The surface this antibody Fv covers on its target, acyl carrier protein (ACP) from Mycoplasmatota, is mainly a helix studded with acidic and hydrophobic side chains, together with the loop that follows it. All structures and effects on binding described here come from computational prediction, not from experiments.

Target: MENVKAKIIENFTRLARKKVVETDVVKDLKIDSLDLAEIIVLAEEEFNISISDQELMQIVTVQDVVDLVLSKV

Starting design: VH: EVKLVESGGGLVQPGGSLRLACATSGFNFNKYSMSWVRQPPGKALEWLGFISDKKSGETTEYSASVKGRFTISRDNSQSSLYLQMNTLRAEDSATYYCARISREPLTIMRYWGQGTLVTVSA VL: DIVMTQSPSSLAVSAGEKVTMNCKSSQSLYNSNYKRNSLAWYQQKPGQSPKLLIYWASTQFSGVPDRFTGSGSGTDFALTISSVQAEDLAVYYCKQSYNLHTFGGGTKLEIK

Modelled complex:
């Protein structure tokens, strides 16, 4: 649980090049669609899960990514 | 968690055929492209080919070294990957690995099986 | 076909030393759609399956020690280990994924 959140925030922080918290809106982090795709594929590989395009479309905040990953582990 | 287990290796004579299997578990097999990679004893890794995920049509691509002799297939209902090897030669002696290919854009091979040994010898 | 050439084929160093190994491709691996070089580095310890270290030429995969860094672009790439440790005994492979997949010939690292 805490490992999942920490790793996801770490990846968002690396790509956004600024401090990221779970309540941040992904769109406001100024990361492009390739950066988000990288984060999602890393989560799939790290946590052994599969995330659908439909699930991706419902992401608004960093916490939404964390919750989505947690729902699948 | 993610498990890939190759089987079907063994001793075979030149010109013979062998079918390898890779049983997978712990992930949604249908969503992933899968690859075969071999390694002759003491030699480098050699990519052999892949088969794309179900949605992408399960299309195959092969390295020049095995095209026409090897066929990759998958059974999505059994979460299994196969390598049919025909017209085997001594240079095909190797450990054969299966690997999962991550989705675009990364296309990395994080998960590998333990390998199965194929020996082609008279 | 893309040819991947690694050098040196082998080397031996003392623990704590810095090593750099090279990987050269016969054509550019820069993918303009992704704006990334489709080059990865794998570590294979004796008796084990390969393990991913670096993707996109220079991005460390999760859990990989900071001493492993990837560099380069286009056709010339390098893997650097800043302070080699005993557990780094392995063969290191580069792999292109620009067009299908191709491994390099490997660089065997031994610890004196």
């Amino acid at each position: 649980m805490e490992n999942v959140k920490a790793k996801i925030i770490e990846n968002f922080t690396r790509l956004a090049r600024k401090k990221v918290v779970e309540t941040d809106v992904v769109k406001d982090l100024k990361i492009d669609s390739l950066d988000l795709a990288e984060i999602i594929v890393l989560a799939e590989e790290e946590f052994n899960i599969s995330i659908s395009d439909q699930e991706l479309m419902q992401i608004v905040t960093v916490q939404d990514v964390v919750d989505l990953v947690l729902s699948k582990v | 968690e993610v498990k890939l287990v190759e089987s079907g290796g063994g001793l075979v004579q030149p010109g013979g055929s062998l079918r390898l299997a890779c049983a997978t578990s712990g992930f949604n097999f249908n969503k992933y492209s899968m690859s075969w990679v071999r390694q002759p004893p003491g030699k480098a890794l050699e990519w052999l080919g892949f088969i794309s995920d179900k949605k992408s049509g399960e299309t195959t691509e092969y390295s020049a070294s095995v095209k026409g002799r090897f066929t990759i297939s998958r059974d999505n209902s059994q979460s299994s990957l196969y390598l049919q090897m025909n017209t085997l030669r001594a240079e095909d002696s190797a450990t054969y690995y299966c690997a999962r290919i991550s989705r675009e854009p990364l296309t990395i091979m994080r998960y590998w099986g333990q390998g199965t040994l194929v020996t082609v010898s008279a | 076909d893309i040819v991947m050439t690694q050098s040196p084929s082998s080397l031996a160093v003392s623990a704590g030393e810095k090593v750099t190994m090279n990987c050269k491709s016969s054509q550019s691996l820069y993918n303009s759609n992704y704006k990334r070089n489709s080059l990865a580095w794998y570590q294979q310890k004796p008796g084990q399956s390969p393990k991913l270290l670096i993707y996109w030429a220079s991005t460390q995969f999760s859990g990989v020690p900071d001493r492993f860094t990837g560099s380069g672009s286009g056709t010339d790439f390098a893997l650097t280990i800043s302070s080699v440790q005993a557990e780094d005994l392995a063969v290191y492979y580069c792999k292109q994924s620009y067009n299908l997949h191709t491994f390099g010939g490997g660089t065997k690292l031994e610890i004196k």

Numbering is sequential along each chain. Binder residues are marked VH or VL, and all others are the target's. Each mutant is compared with the parent, the best design so far.

Will VH R100D let the binder engage the target more strongly? In CDR-H3, VH Arg100 forms a salt bridge with Glu45.

Prediction: No, far less strongly. The mutant has no reliable pose to inspect, but replacing an attractive charge with a repulsive one beside Glu45 is the likely cause.

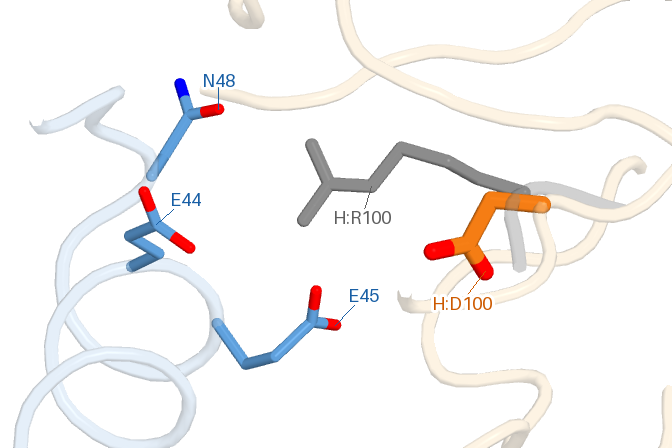
VH R100D, overlaid on the parent's pose near Glu44, Glu45 and Asn48, with the old side chain gray, the new one orange and target residues blue. Here and below, any dashes link polar atoms that lie close in one sampled model; only those that persist from model to model count as bonds in the text.

What is the expected binding outcome of VH S102L? VH Ser102, also in CDR-H3, rests against Glu45.

Prediction: Probably diminished binding. Again the placement is uncertain. Leucine may be too bulky and nonpolar for a spot so close to a carboxylate.

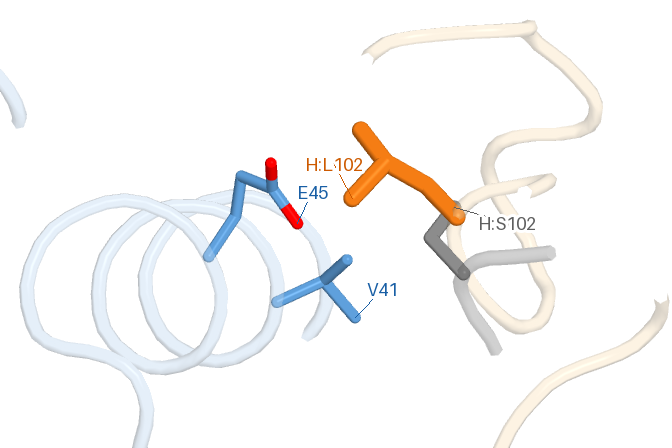
VH S102L with the target's Val41 and Glu45.

What verdict describes the binding consequence of VL S62I? In CDR-L2, VL Ser62 hydrogen-bonds to Lys7 and Glu46.

Prediction: None. Isoleucine lies against the same two residues, so either the hydrogen bonds matter little or the packing makes up for them. The parent keeps serine.

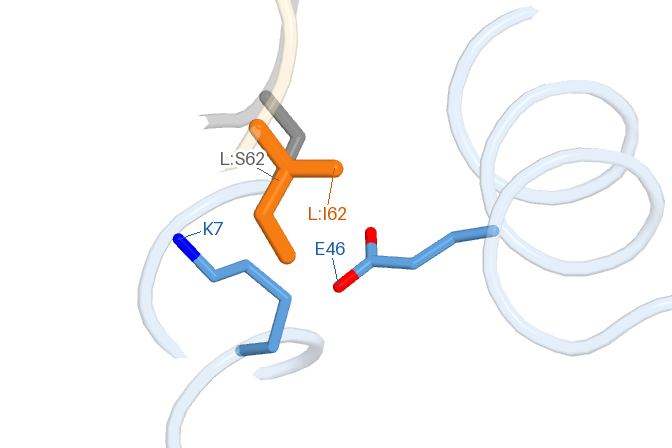
VL S62I with the target's Lys7 and Glu46.

Would you expect VH Y111M to destabilise the complex? VH Tyr111, at the end of CDR-H3, hydrogen-bonds to the backbone of Glu45.

Prediction: No, the complex is likely stabilised, and this mutant becomes the parent. Methionine only grazes Glu45 and Asn48, and a backbone hydrogen bond from VH Gly26 to Asn48 disappears too. The contacts do not explain the gain.

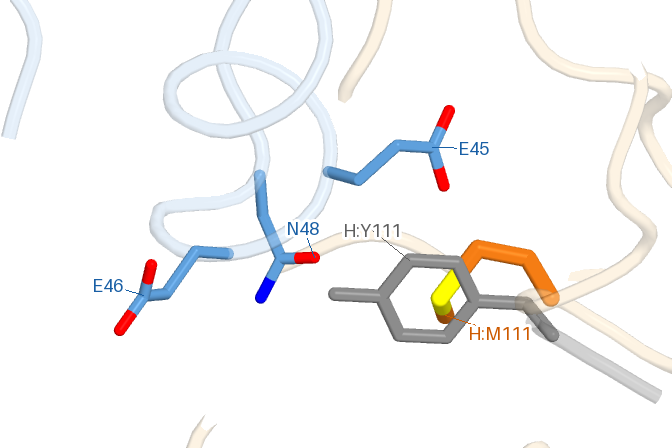
VH Y111M with the target's Glu45, Glu46 and Asn48.

Will VL Y34N strengthen the binder's hold? VL Tyr34 in CDR-L1 leans on Leu34 of the target.

Prediction: No, it weakens it. Asparagine still reaches the leucine, but a small polar amide presumably covers a hydrophobic side chain less well than an aromatic ring does.

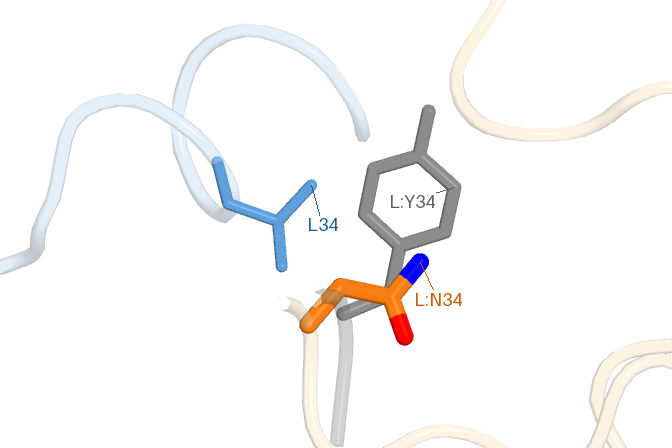
VL Y34N with the target's Leu34.

What binding outcome should we expect from VH E104P? VH Glu104 in CDR-H3 just brushes Val41.

Prediction: Probably unchanged binding, so the parent stands. Proline is equally remote from Val41, and the loop appears to tolerate its rigid backbone.

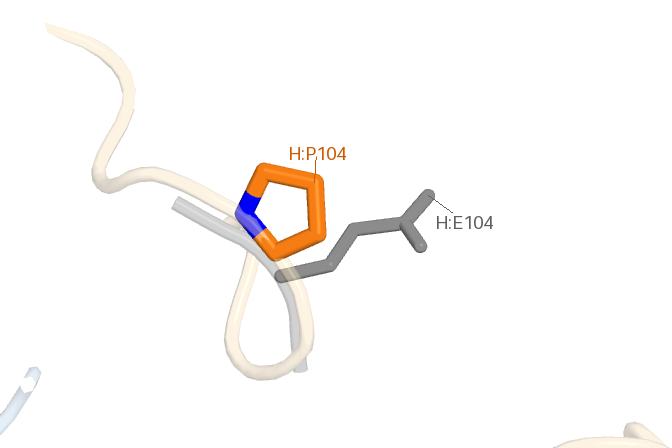
VH E104P, with no target residue near enough to draw.

What does VL Y55F do to binding? VL Tyr55, a framework residue, hydrogen-bonds to Glu38 and sits against both Glu38 and Leu42.

Prediction: Improvement, and the edit is carried forward. Phenylalanine lets go of Glu38 but stays on Leu42. Elsewhere, VH Lys31 gains a hydrogen bond to Ser50, VH Arg103 settles against Val41, and VH Pro105 trades Leu34 for Glu38. Removing the hydroxyl may leave a better partner for the leucine and allow the heavy chain to shift into a closer fit.

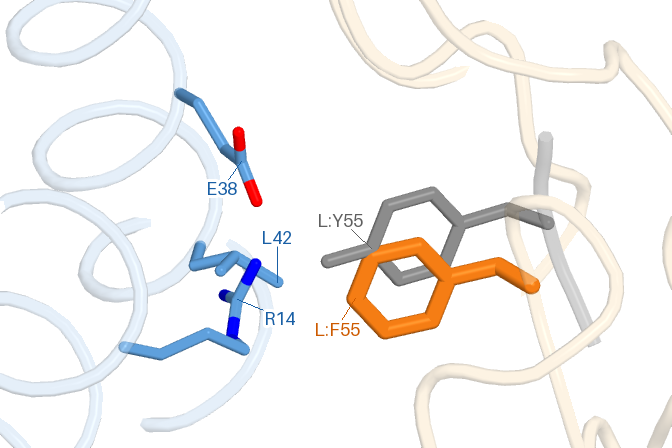
VL Y55F with the target's Arg14, Glu38 and Leu42.

Would VL S62D destabilise the complex? In this parent, VL Ser62 still hydrogen-bonds to Lys7 and Glu46, and also presses against the latter.

Prediction: Yes, the complex is likely much less stable. The binder adopts a different pose, in which the aspartate touches Asp32 and hydrogen-bonds to Ser33. Since isoleucine was tolerated, the lost serine hydrogen bonds are an unlikely cause, and repulsion from Glu46 is more plausible.

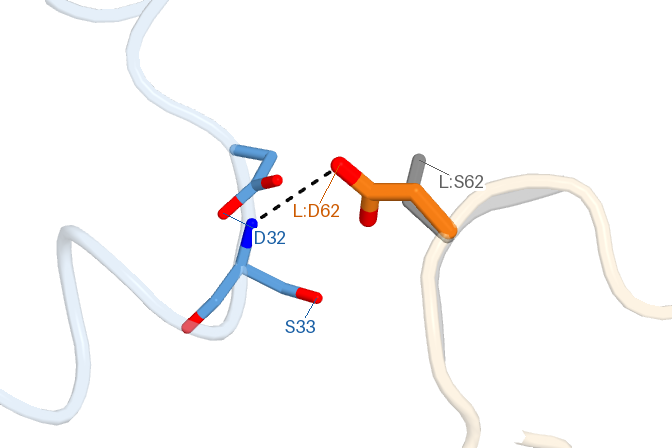
VL S62D with the target's Asp32 and Ser33, the parent overlaid on the mutant's pose.

Will VH E104K make the binder engage more strongly? VH Glu104 has only its glancing contact with Val41.

Prediction: No, about as strongly, and the edit is dropped. Lysine hardly meets Val41 either. Even on an acidic target, a positive charge seems to add little without a partner in reach.

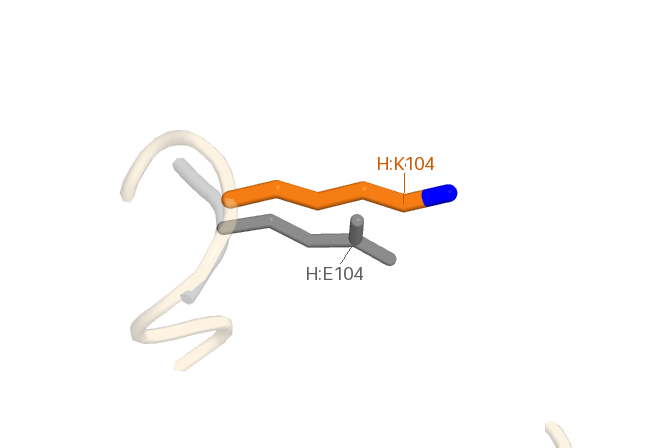
VH E104K, with no target residue close enough to show.

What is the expected outcome of VH R103K? VH Arg103 in CDR-H3 lies on Val41 and forms a salt bridge with Glu44.

Prediction: Probably unchanged binding, and arginine stays. Lysine preserves both interactions and also packs against Glu44, although VH Lys31 loses its hydrogen bond to Ser50. Either long, positive side chain appears to serve.

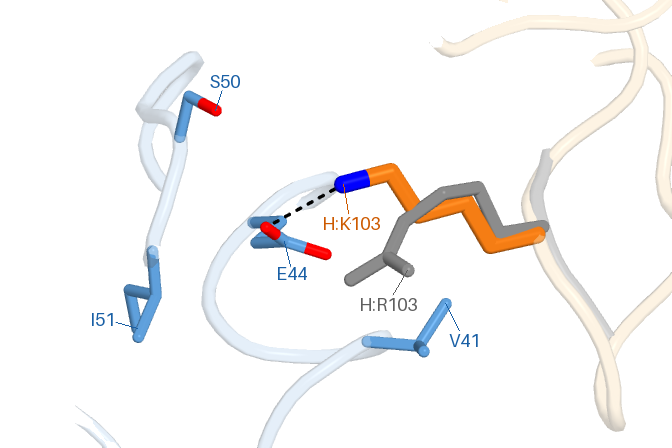
VH R103K with the target's Val41, Glu44, Ser50 and Ile51.

Which word sums up the effect of VL S62E on binding? This edit again replaces the serine that bonds to Lys7 and Glu46.

Prediction: Decline, and a steep one. No trustworthy pose emerges. Both acids fare badly where neutral isoleucine did not, which suggests that repulsion from Glu46 outweighs any attraction to Lys7.

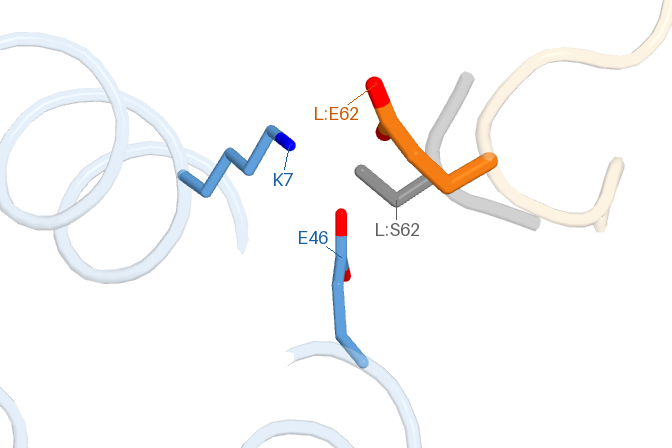
VL S62E with the target's Lys7 and Glu46.

Would you expect VH L106M to destabilise the complex? VH Leu106 in CDR-H3 nestles against Val41 and Leu42.

Prediction: Yes, the complex is likely destabilised. Methionine keeps both contacts and extends to Glu45, so lost contacts are not the explanation. Branched leucine may fit this hydrophobic patch better than a longer, more flexible chain.

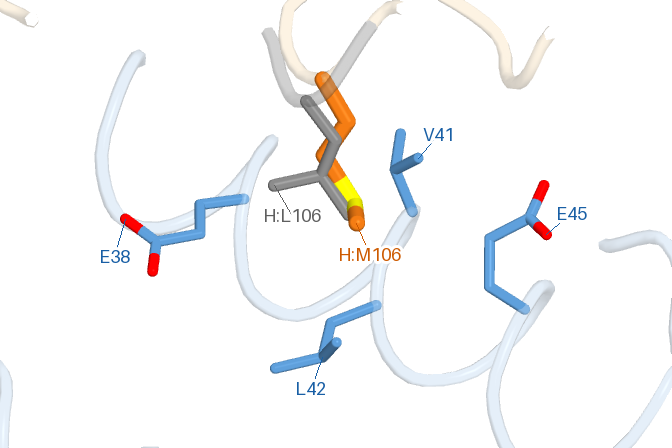
VH L106M with the target's Glu38, Val41, Leu42 and Glu45.

Will VH R110K tighten binding? VH Arg110 in CDR-H3 packs against Glu45, forms a salt bridge with it and hydrogen-bonds to its backbone.

Prediction: No, it loosens it. Lysine retains only the backbone hydrogen bond. Charge alone seems insufficient here, probably because arginine's broad guanidinium group can make several interactions at once.

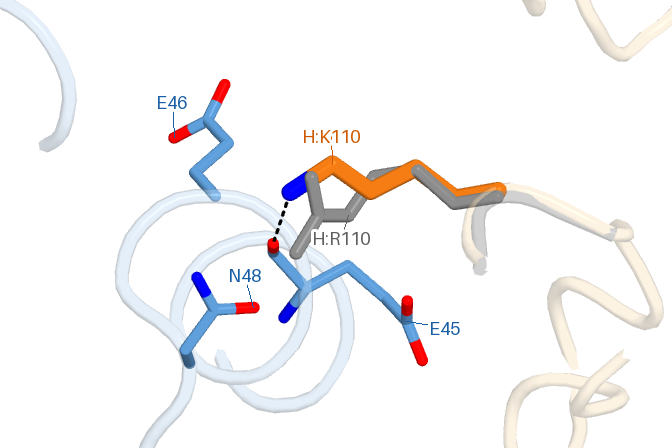
VH R110K with the target's Glu45, Glu46 and Asn48.

How is VH R103E expected to affect binding? The parent's VH Arg103 touches Val41 and pairs with Glu44.

Prediction: Probably greatly diminished binding. The new glutamate still touches Val41 but brings its negative charge close to Glu44. VH Lys31 gives up Ser50 for a salt bridge with Glu44, and VH Pro105 leaves Ala37. Given that lysine worked at this position, the charge reversal is the likely culprit.

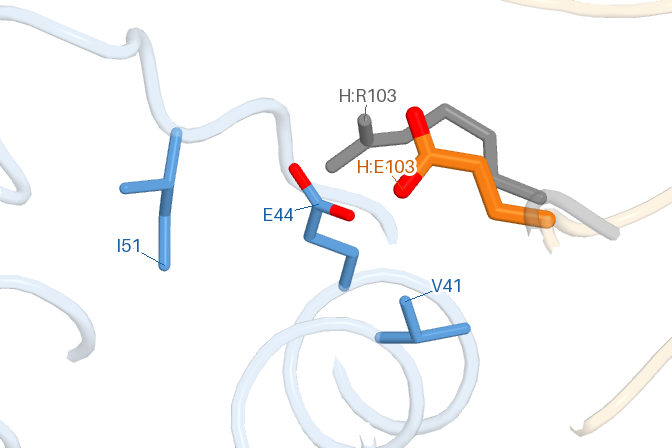
VH R103E with the target's Val41, Glu44 and Ile51.

What is the binding consequence of VH K31W? VH Lys31 in CDR-H1 hydrogen-bonds to Ser50.

Prediction: None, so lysine is retained. Tryptophan spreads over Ser50, Ile51 and Ser52, and VH Arg103 gains a hydrogen bond to the Ile51 backbone. These additions may merely offset the lost bond and charge.

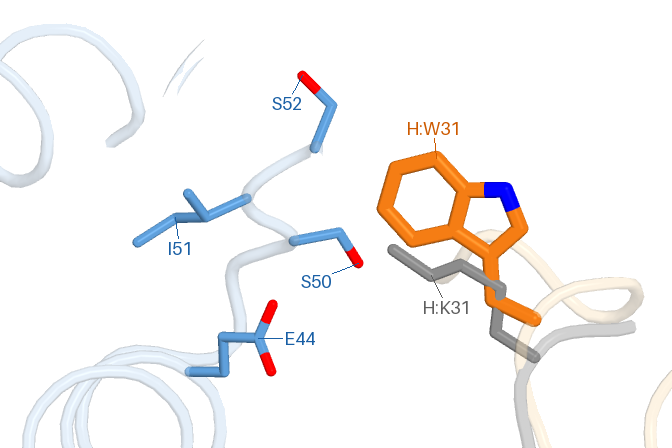
VH K31W with the target's Glu44, Ser50, Ile51 and Ser52.

Would VH Y32R destabilise the complex? VH Tyr32 in CDR-H1 only skims Glu44, Glu45 and Ile49.

Prediction: No, the complex is likely stabilised, and the edit is kept. Arginine forms a salt bridge with Glu45 and hydrogen-bonds to the backbones of Glu44 and Ile49. VH Arg100 gains a hydrogen bond to Asn48, and VH Arg103 one to the Ile51 backbone. Meanwhile, VH Lys31 now merely packs on Ser50, and Glu38 loses its contact with VH Pro105 and a salt bridge with VL Arg36. Arginine probably suits this site because both a carboxylate and backbone carbonyls are available where the helix ends.

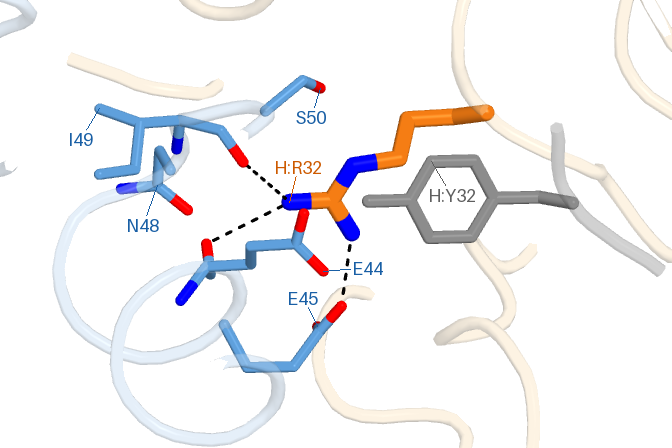
VH Y32R with the target's Glu44, Glu45, Asn48, Ile49 and Ser50.

The best design overall carries VH Y32R/Y111M and VL Y55F. Its interface is modelled with confidence, and it is predicted to bind far better than the starting design.

Final design: VH: EVKLVESGGGLVQPGGSLRLACATSGFNFNKRSMSWVRQPPGKALEWLGFISDKKSGETTEYSASVKGRFTISRDNSQSSLYLQMNTLRAEDSATYYCARISREPLTIMRMWGQGTLVTVSA VL: DIVMTQSPSSLAVSAGEKVTMNCKSSQSLYNSNYKRNSLAWYQQKPGQSPKLLIFWASTQFSGVPDRFTGSGSGTDFALTISSVQAEDLAVYYCKQSYNLHTFGGGTKLEIK

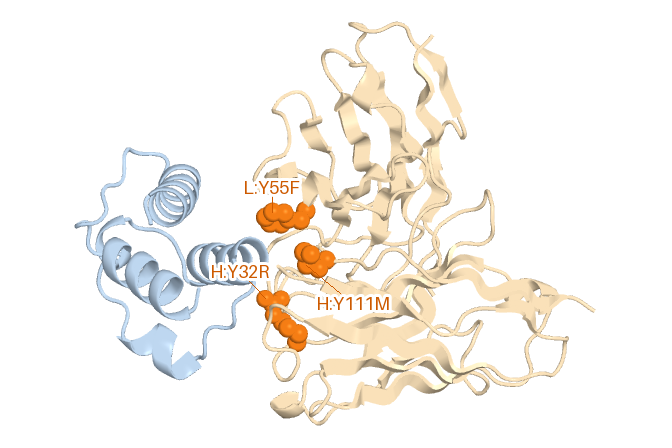
The whole final complex, with the target pale blue, the binder pale orange and the side chains that differ from the start as orange spheres.

What does this target want from a binder? The predictions favor positive charge placed within reach of Glu44 and Glu45: arginine at VH 32, 100 and 110, and arginine or lysine at VH 103. Beside this cluster they favor nonpolar cover, with leucine at VH 106 on Val41 and Leu42, phenylalanine at VL 55 on Leu42, and tyrosine at VL 34 on the target's Leu34. They also prefer a small serine at VH 102 and, for reasons the contacts leave open, methionine over tyrosine at VH 111. VH 31 and 104 appear more forgiving.

Above all, the predictions argue against acidic side chains at VH 100, VH 103 and VL 62, each of which faces a target glutamate. They also caution against assuming that a similar side chain will do, since lysine at VH 110 and methionine at VH 106 both weaken predicted binding.